# Nanobody mutations against a protein adenylyltransferase

The surface this nanobody covers on its target, a protein adenylyltransferase, has two parts. One is the N-terminus and the helix that follows it, a mix of hydrophobic and charged side chains. The other is the acidic end of a later helix, where the chain turns into a loop.

Target sequence: MIYTIEEIKRIAIPIVSEYGIARLGIFGSYARGEANEGSDLDFIMDTDGLIGMIQYCAIIRRLEEEFGCHVDIITTGCSDREFLSRIQNEEVLIYER

Starting nanobody: QVQLVESGGGLVQAGDSLTLSCAASGRTSIIKAMGWFRQHPGKEREFVASISLVIDRTYYADSVKGRFTISRDDVKNMVYLQMNSLKPEDTAVYYCAAGLRSRPGTREDYFNYWGQGTQVTVSS

Predicted complex (target, then binder):
């Protein structure tokens, strides 16, 4: 199944909002309009440092269960600045509180 | 926690139309998908139609495409199956099902709650 950006918003926003996430974007093949049936969903997430590893893993698990595909989440606290810059250049913002 | 009650079944003639209804009660806020399955005499239950209540995407079995339509009424917590151009091979017990995942499933294991079923009989 290939989702539209609007469908991704409808599924993802209620879930991440439960954890007080400040900002959520997508990157990768979905952001580039190149997604296919086997594509991962790649999210970049701003937590304001408010979630731990248990909550981080729970968000991934819940998103994978709802979408039925592999989900990656990169946080804006990642120390690899070149990687974050590349992600942010293609990011499609889906949620900001 | 969730109860589903089907209604609208009955005896009709080939070519007729019929609308099935499914009323959901209890903790309906957890329901994210609804579906219809049917069971012919002596056969396993088969998928008919489903809808995601989150993204409004629908699926239909090939045997019913173009004849059946699934729809919803969120205010009433109702899901409908409009069945047009009914054939004798549509004769079955029709079951309403509810799932907790946003994507529409076509398999029984995607659905967590089931109604008791309603008989549809289509005579030639």
């Amino acid at each position: 199944m290939i989702y539209t950006i609007e469908e991704i918003k409808r599924i993802a926003i209620p879930i991440v909002s439960e954890y007080g996430i400040a900002r959520l974007g997508i990157f990768g093949s979905y952001a580039r309009g190149e997604a296919n049936e086997g594509s991962d969903l790649d999210f970049i997430m701003d937590t304001d440092g408010l979630i731990g590893m248990i909550q981080y893993c729970a968000i991934i698990r819940r998103l994978e269960e709802e979408f039925g595909c592999h989900v990656d989440i990169i946080t804006t606290g990642c120390s690899d600045r070149e990687f974050l810059s590349r992600i942010q250049n293609e990011e499609v913002l889906i949620y900001e509180r | 926690q969730v109860q589903l009650v089907e209604s609208g079944g009955g005896l009709v003639q080939a070519g007729d139309s019929l609308t099935l209804s499914c009323a959901a009660s209890g903790r309906t806020s957890i329901i994210k998908a609804m579906g219809w399955f049917r069971q012919h005499p002596g056969k396993e239950r088969e998928f008919v139609a489903s809808i995601s209540l989150v993204i409004d995407r629908t699926y239909y079995a090939d045997s019913v495409k173009g004849r059946f339509t699934i729809s919803r009424d969120d205010v009433k917590n109702m899901v409908y199956l409009q069945m047009n151009s009914l054939k004798p091979e549509d004769t079955a017990v029709y079951y309403c099902a509810a799932g907790l995942r946003s994507r529409p499933g076509t398999r029984e294991d995607y659905f967590n709650y089931w109604g008791q079923g309603t008989q549809v009989t289509v005579s030639s």

Residues are numbered sequentially along each chain, without an antibody numbering scheme. Every structure and binding outcome here comes from prediction, and none from measurement.

At the start, the binder's CDR2 lies against target M1, I2, Y3, E7, R10 and I11. CDR3 reaches target M1, I11, E66 and G68, and K32 in CDR1 forms a salt bridge with target E66. Mutations are always in the binder, and each variant is compared with the parent sequence, the best design up to that point.

## 1. S102P

S102, in CDR3, packs against target I11 and hydrogen-bonds to target E66 through both backbone and side chain. The S102P variant is dropped, with weaker predicted binding. It has no reliable pose. Proline lacks both the hydroxyl and the backbone NH, and its ring may bend the loop away from E66.

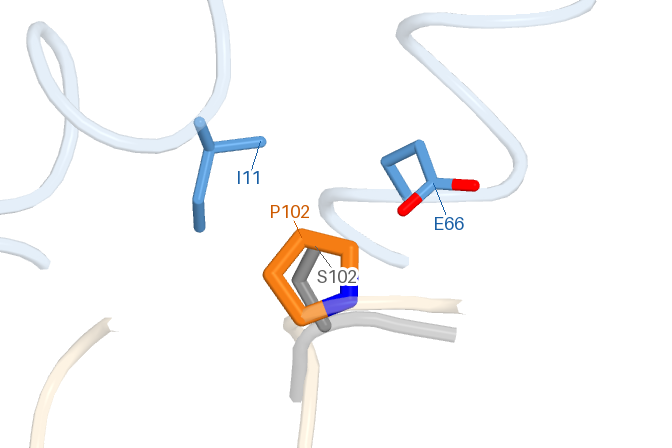
S102P beside target I11 and E66, with the old side chain gray, the new one orange and target residues blue. Each close-up shows one of several predicted models, with close polar atoms joined by dashes; the discussion ignores those that don't recur across predictions.

## 2. S102Y/R103Q

This variant changes the same serine along with R103, which rests against target G68. With both mutations in place, the binder is predicted to underperform the parent sequence. Its placement is uncertain. Tyrosine may crowd the serine's site and glutamine removes a charge near acidic residues, but the effects cannot be separated.

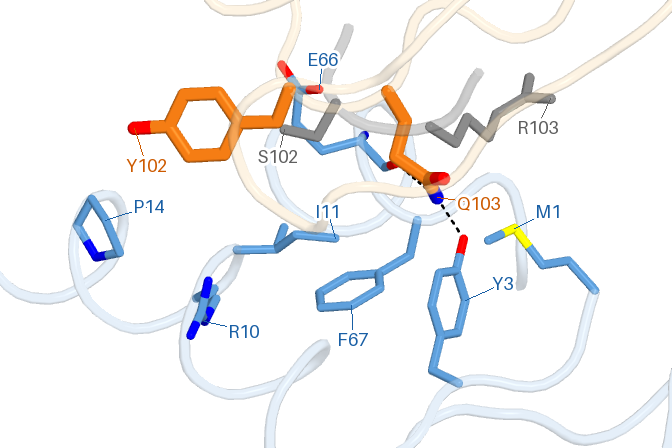
S102Y/R103Q with nearby target residues, including I11, E66 and F67.

## 3. L100Y

L100, in CDR3, only grazes target E66. Predicted affinity after L100Y is reduced, and no convincing complex emerges. So small a contact explains little, though the leucine may help shape the loop.

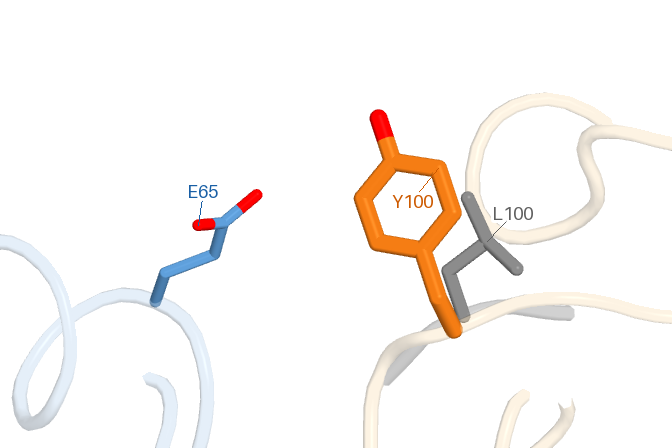
L100Y near target E65.

## 4. S102A/P104L

In CDR3, S102 bridges target I11 and E66, while P104 sits against target M1. The S102A/P104L variant is a keeper, predicted to bind better, and becomes the parent sequence.

A102 gives up the side-chain hydrogen bond but keeps the backbone bond to E66 and the packing on I11. L104 still covers M1. Between them, binder R103 gains a backbone-to-backbone hydrogen bond with target E66 and contact with target F67. Alanine plausibly suits the hydrophobic I11, and removing the proline may let the loop settle closer, but neither mutation can be credited alone.

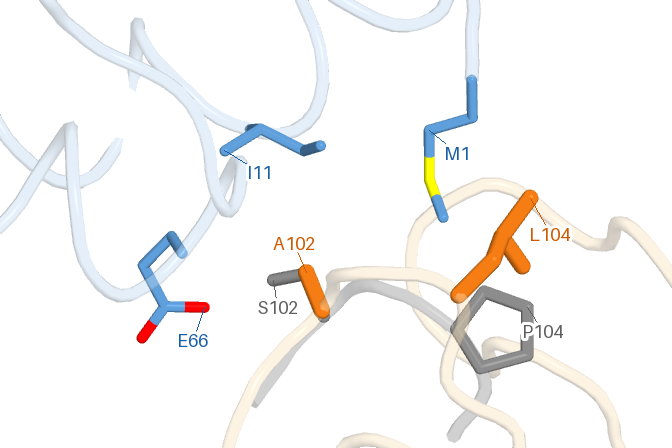
S102A/P104L with target M1, I11 and E66.

## 5. G105S

G105 follows the new leucine in CDR3 and has no lasting contact with the target. With G105S in place, the binder falls below the parent sequence in predicted binding and lacks a dependable pose. Glycine may permit a backbone turn that serine makes less easily.

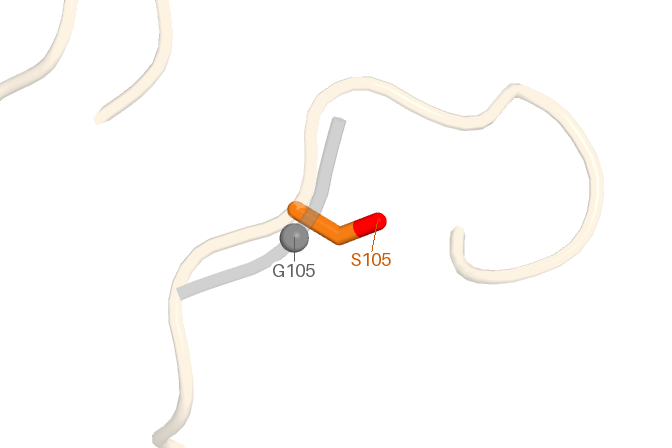
G105S, with no target residue close enough to show.

## 6. A102Y

A102 sits against target I11, its backbone bonded to target E66. Predicted affinity after A102Y is sharply reduced, and the binder cannot be placed with confidence. This time the tyrosine is the only change, which suggests that the space between the two target helices is too tight for a ring.

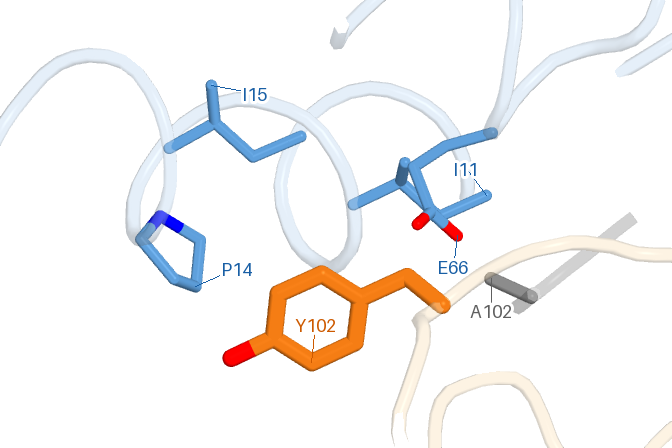
A102Y among target I11, P14, I15 and E66.

## 7. I55Y/Y59V

In CDR2, I55 packs against target Y3, E7 and I11, and Y59 touches target M1. The I55Y/Y59V variant is dropped, with far weaker predicted binding. No credible pose remains. Tyrosine could overfill the isoleucine's site, valine could fall short of M1, or both could contribute.

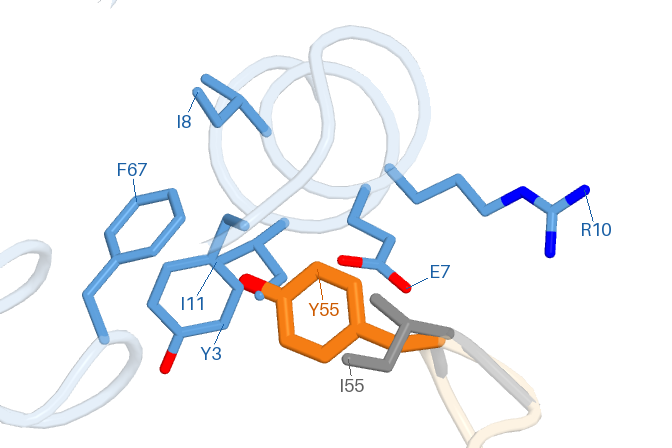
I55Y laid onto the parent's pose, near target Y3, E7, R10 and I11.

## 8. L100T

L100 still makes only its glancing contact with target E66. With L100T in place, the binder is expected to underperform the parent sequence, and its pose is unresolved. A larger and a smaller replacement have now both lost ground, consistent with leucine's shape supporting CDR3.

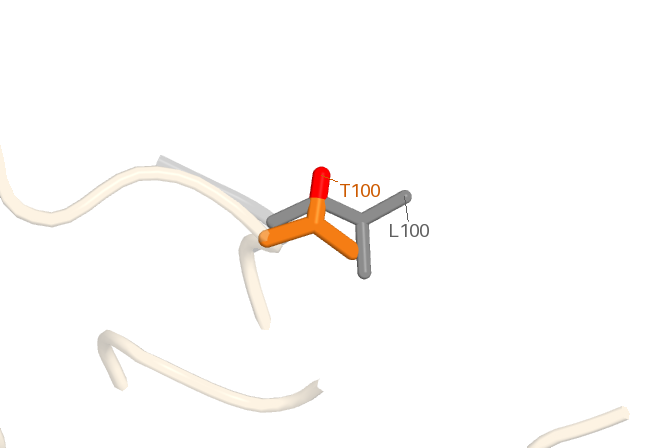
L100T, with no target residue within drawing range.

## 9. S29D/Y110F

Neither S29 in CDR1 nor Y110 in CDR3 holds a steady contact with the target. Predicted affinity after S29D/Y110F is improved, and this becomes the parent sequence.

The new residues also stay off the target, but binder R103 gains a hydrogen bond to the backbone of target E65. The effect is presumably indirect, perhaps a shift in how CDR3 sits, and could come from either mutation.

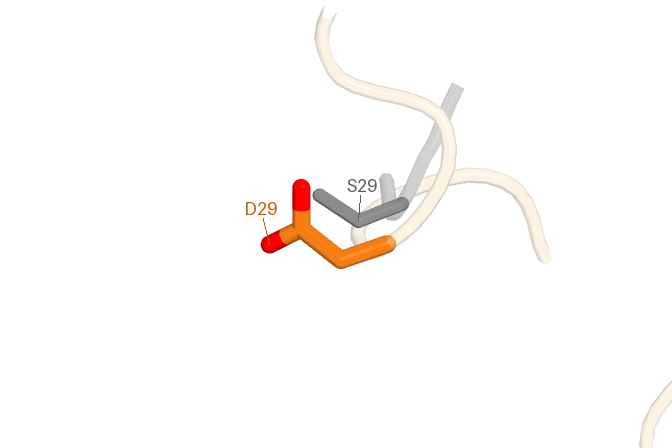
S29D, with no target residue near enough to appear.

## 10. R57L

R57, in CDR2, packs on target M1, hydrogen-bonds to the backbone of target I2 and forms a salt bridge with target E7. The R57L variant is predicted to bind far worse and is discarded. It has no trustworthy pose. Leucine can supply neither polar interaction, so the hold on the target's N-terminus is probably lost.

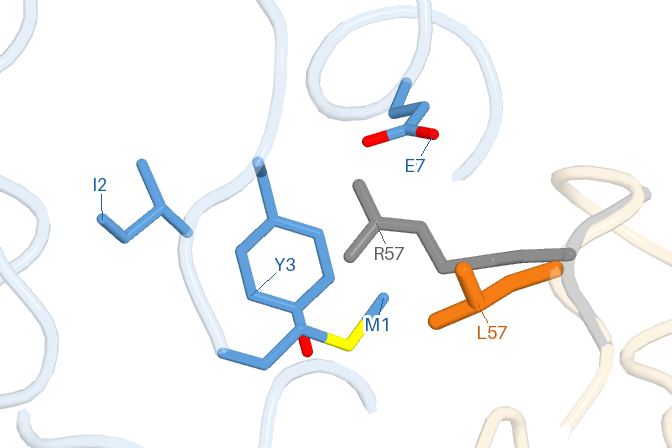
R57L laid onto the parent's pose, beside target M1, I2, Y3 and E7.

## 11. R103N

R103 now hydrogen-bonds to the backbones of target E65 and E66 and lies against target F67 and G68. With R103N in place, the binder falls far behind the parent sequence in predicted binding, with no clear docking position. A helix's C-terminal end exposes carbonyl oxygens that suit a long, positive side chain, and asparagine is likely too short as well as uncharged.

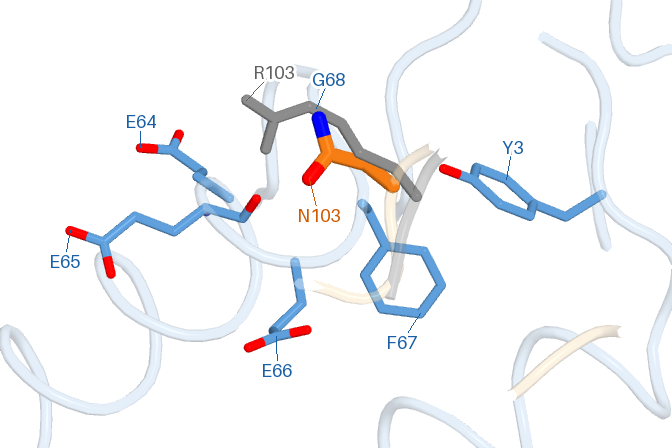
R103N beside target E64 through G68 and Y3.

## 12. A102S/R103M

These mutations restore serine at the contact with target I11 and E66, and replace the arginine lying along target E65 to G68. Predicted affinity after A102S/R103M is greatly reduced, and the pose is uncertain. Serine was compatible with the starting complex, so suspicion falls on methionine, which has no side-chain hydrogen-bond donor. The pair does not establish this.

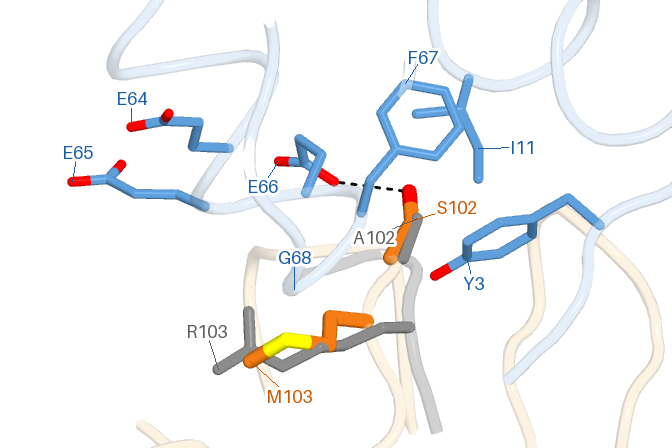
A102S/R103M with target I11, E65, E66, F67 and G68.

## 13. L100Y/R103Y

L100 brushes target E66, and R103 is bonded to the end of the same helix. The L100Y/R103Y variant is dropped, with much weaker predicted binding and no settled pose. L100Y was already unfavorable in an earlier parent, so the cost of swapping the flexible, charged arginine for a ring cannot be read separately.

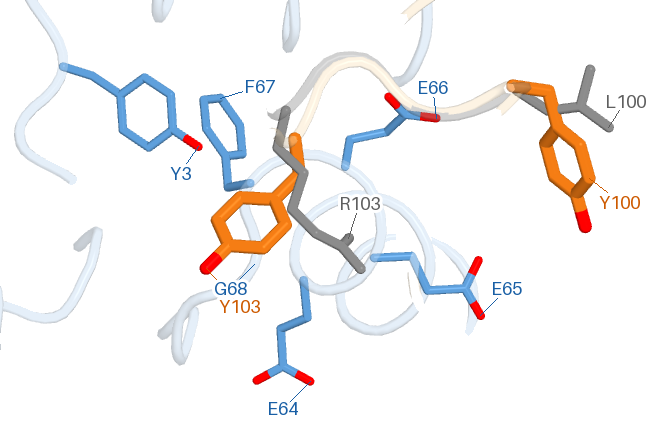
L100Y/R103Y near target E65, E66, F67 and G68.

## 14. R103K

Lysine keeps the positive charge of R103 at its contact with target E65 to G68. With R103K in place, the binder is predicted to underperform the parent sequence by a wide margin. No reliable complex forms in the model. Charge alone seems insufficient, and arginine's flat guanidinium group, with its longer reach and several donors, probably matters.

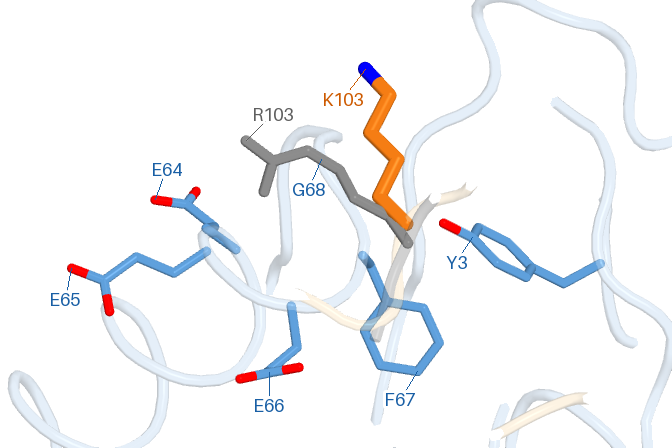
R103K beside target E64 through G68 and Y3.

## 15. R57M/L100R

R57 engages target M1, I2 and E7, whereas L100 barely reaches target E66. Predicted affinity after R57M/L100R is steeply reduced, with no well-defined pose. Methionine, like leucine, cannot make the salt bridge to E7. Position 100 has also been sensitive to change, so both mutations may contribute.

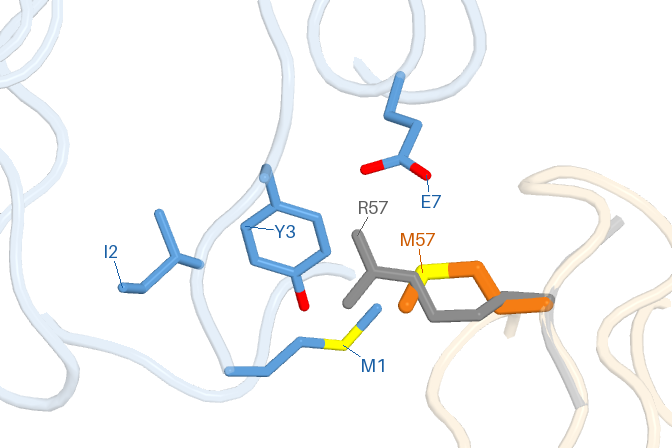
R57M laid onto the parent's pose, near target M1, I2, Y3 and E7.

## 16. A102E

A102 fits between target I11 and E66. The A102E variant is set aside, as it is expected to bind far worse. Its placement is unreliable. Glutamate would bring extra bulk and a negative charge next to a hydrophobic side chain and another carboxylate, probably a poor match for both.

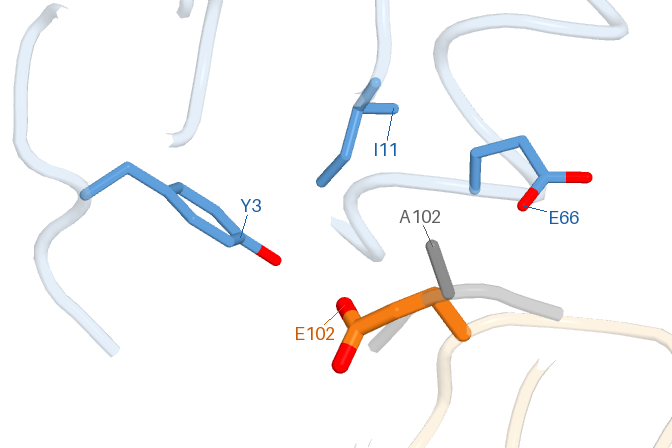
A102E laid onto the parent's pose, with target Y3, I11 and E66.

## 17. R101Y

R101, in CDR3, packs on target E65 and forms salt bridges with target E65 and E66. With R101Y in place, the binder outperforms the parent sequence in predicted binding and replaces it.

Y101 loses the salt bridges but packs against both glutamates, and binder K32 adds packing to its own salt bridge with E66. Exposed ion pairs often contribute little because water competes for them, so a ring lying across the glutamates' carbon chains may be worth more here.

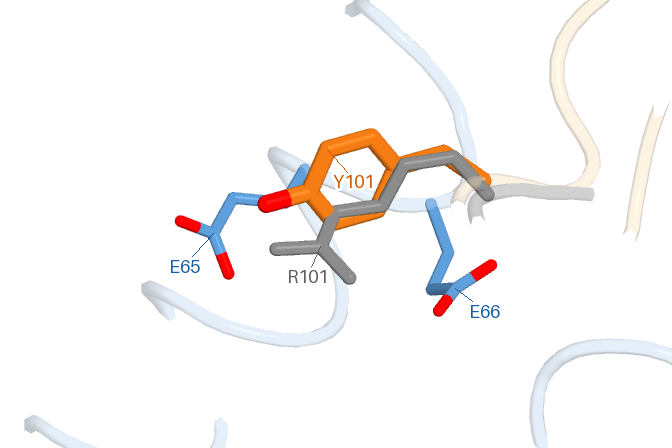
R101Y against target E65 and E66.

## 18. S52N/L104G

S52 in CDR2 has no persistent target contact, while L104 in CDR3 covers target M1. Predicted affinity after S52N/L104G is much reduced. N52 stays off the target, G104 loses M1, and binder I55 loses its packing on target Y3. Removing the leucine likely opens a gap and loosens the loop, although asparagine may also disturb CDR2.

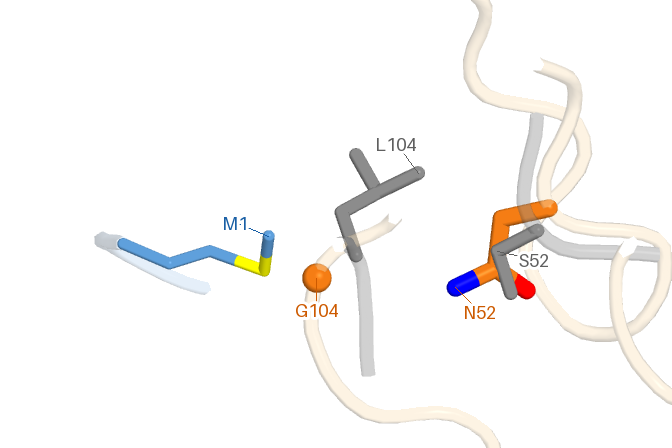
S52N/L104G with target M1.

## 19. N112K

N112, near the end of CDR3, makes no steady contact with the target. The N112K variant is kept, with better predicted binding. K112 makes no steady contact either, so the interface does not explain the gain. A longer-range attraction to the acidic target is one possibility.

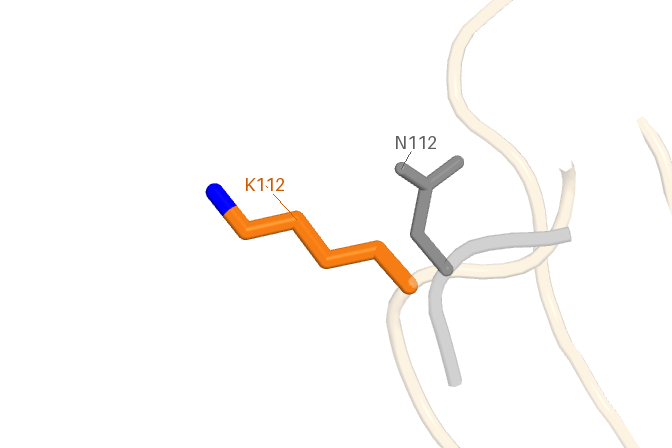
N112K, with no target residue close enough to draw.

## The resulting design

The best design carries S29D/R101Y/S102A/P104L/Y110F/N112K. It is predicted to bind far better than the starting nanobody, and its modelled interface is moderately confident.

Final nanobody: QVQLVESGGGLVQAGDSLTLSCAASGRTDIIKAMGWFRQHPGKEREFVASISLVIDRTYYADSVKGRFTISRDDVKNMVYLQMNSLKPEDTAVYYCAAGLYARLGTREDFFKYWGQGTQVTVSS

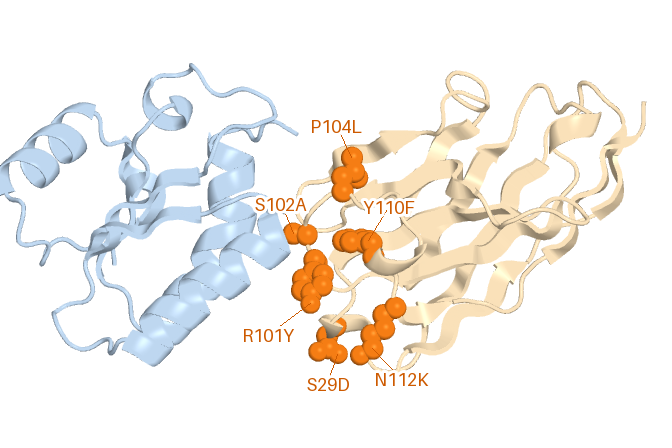
The final complex, with the target pale blue, the binder pale orange and the side chains that differ from the start as orange spheres.

## What this target wants from a binder

The predictions favor two arginine anchors. Binder R57 pairs with target E7 and bonds to the backbone of I2, while binder R103 bonds to the backbone at target E65 and E66 and packs on F67. Every variant replacing either one fares worse, even with lysine at 103.

Between the anchors, the models favor closely fitted hydrophobic side chains. Binder V54 covers target R10 and I11, I55 lies on target Y3, E7 and I11, and L104 covers target M1. Position 102 appears to need a small residue, such as alanine, that leaves its backbone bonded to target E66. Against target E65 and E66, tyrosine at binder position 101 is preferred to arginine, with binder K32 supplying a salt bridge.

The predictions argue against proline, a ring or an acid at 102, and against replacing L100 or G105, which may shape CDR3. The paired mutations I55Y/Y59V and S52N/L104G are also best avoided. Positions off the interface remain worth exploring, since S29D/Y110F and N112K each improve predicted binding without a steady contact of their own.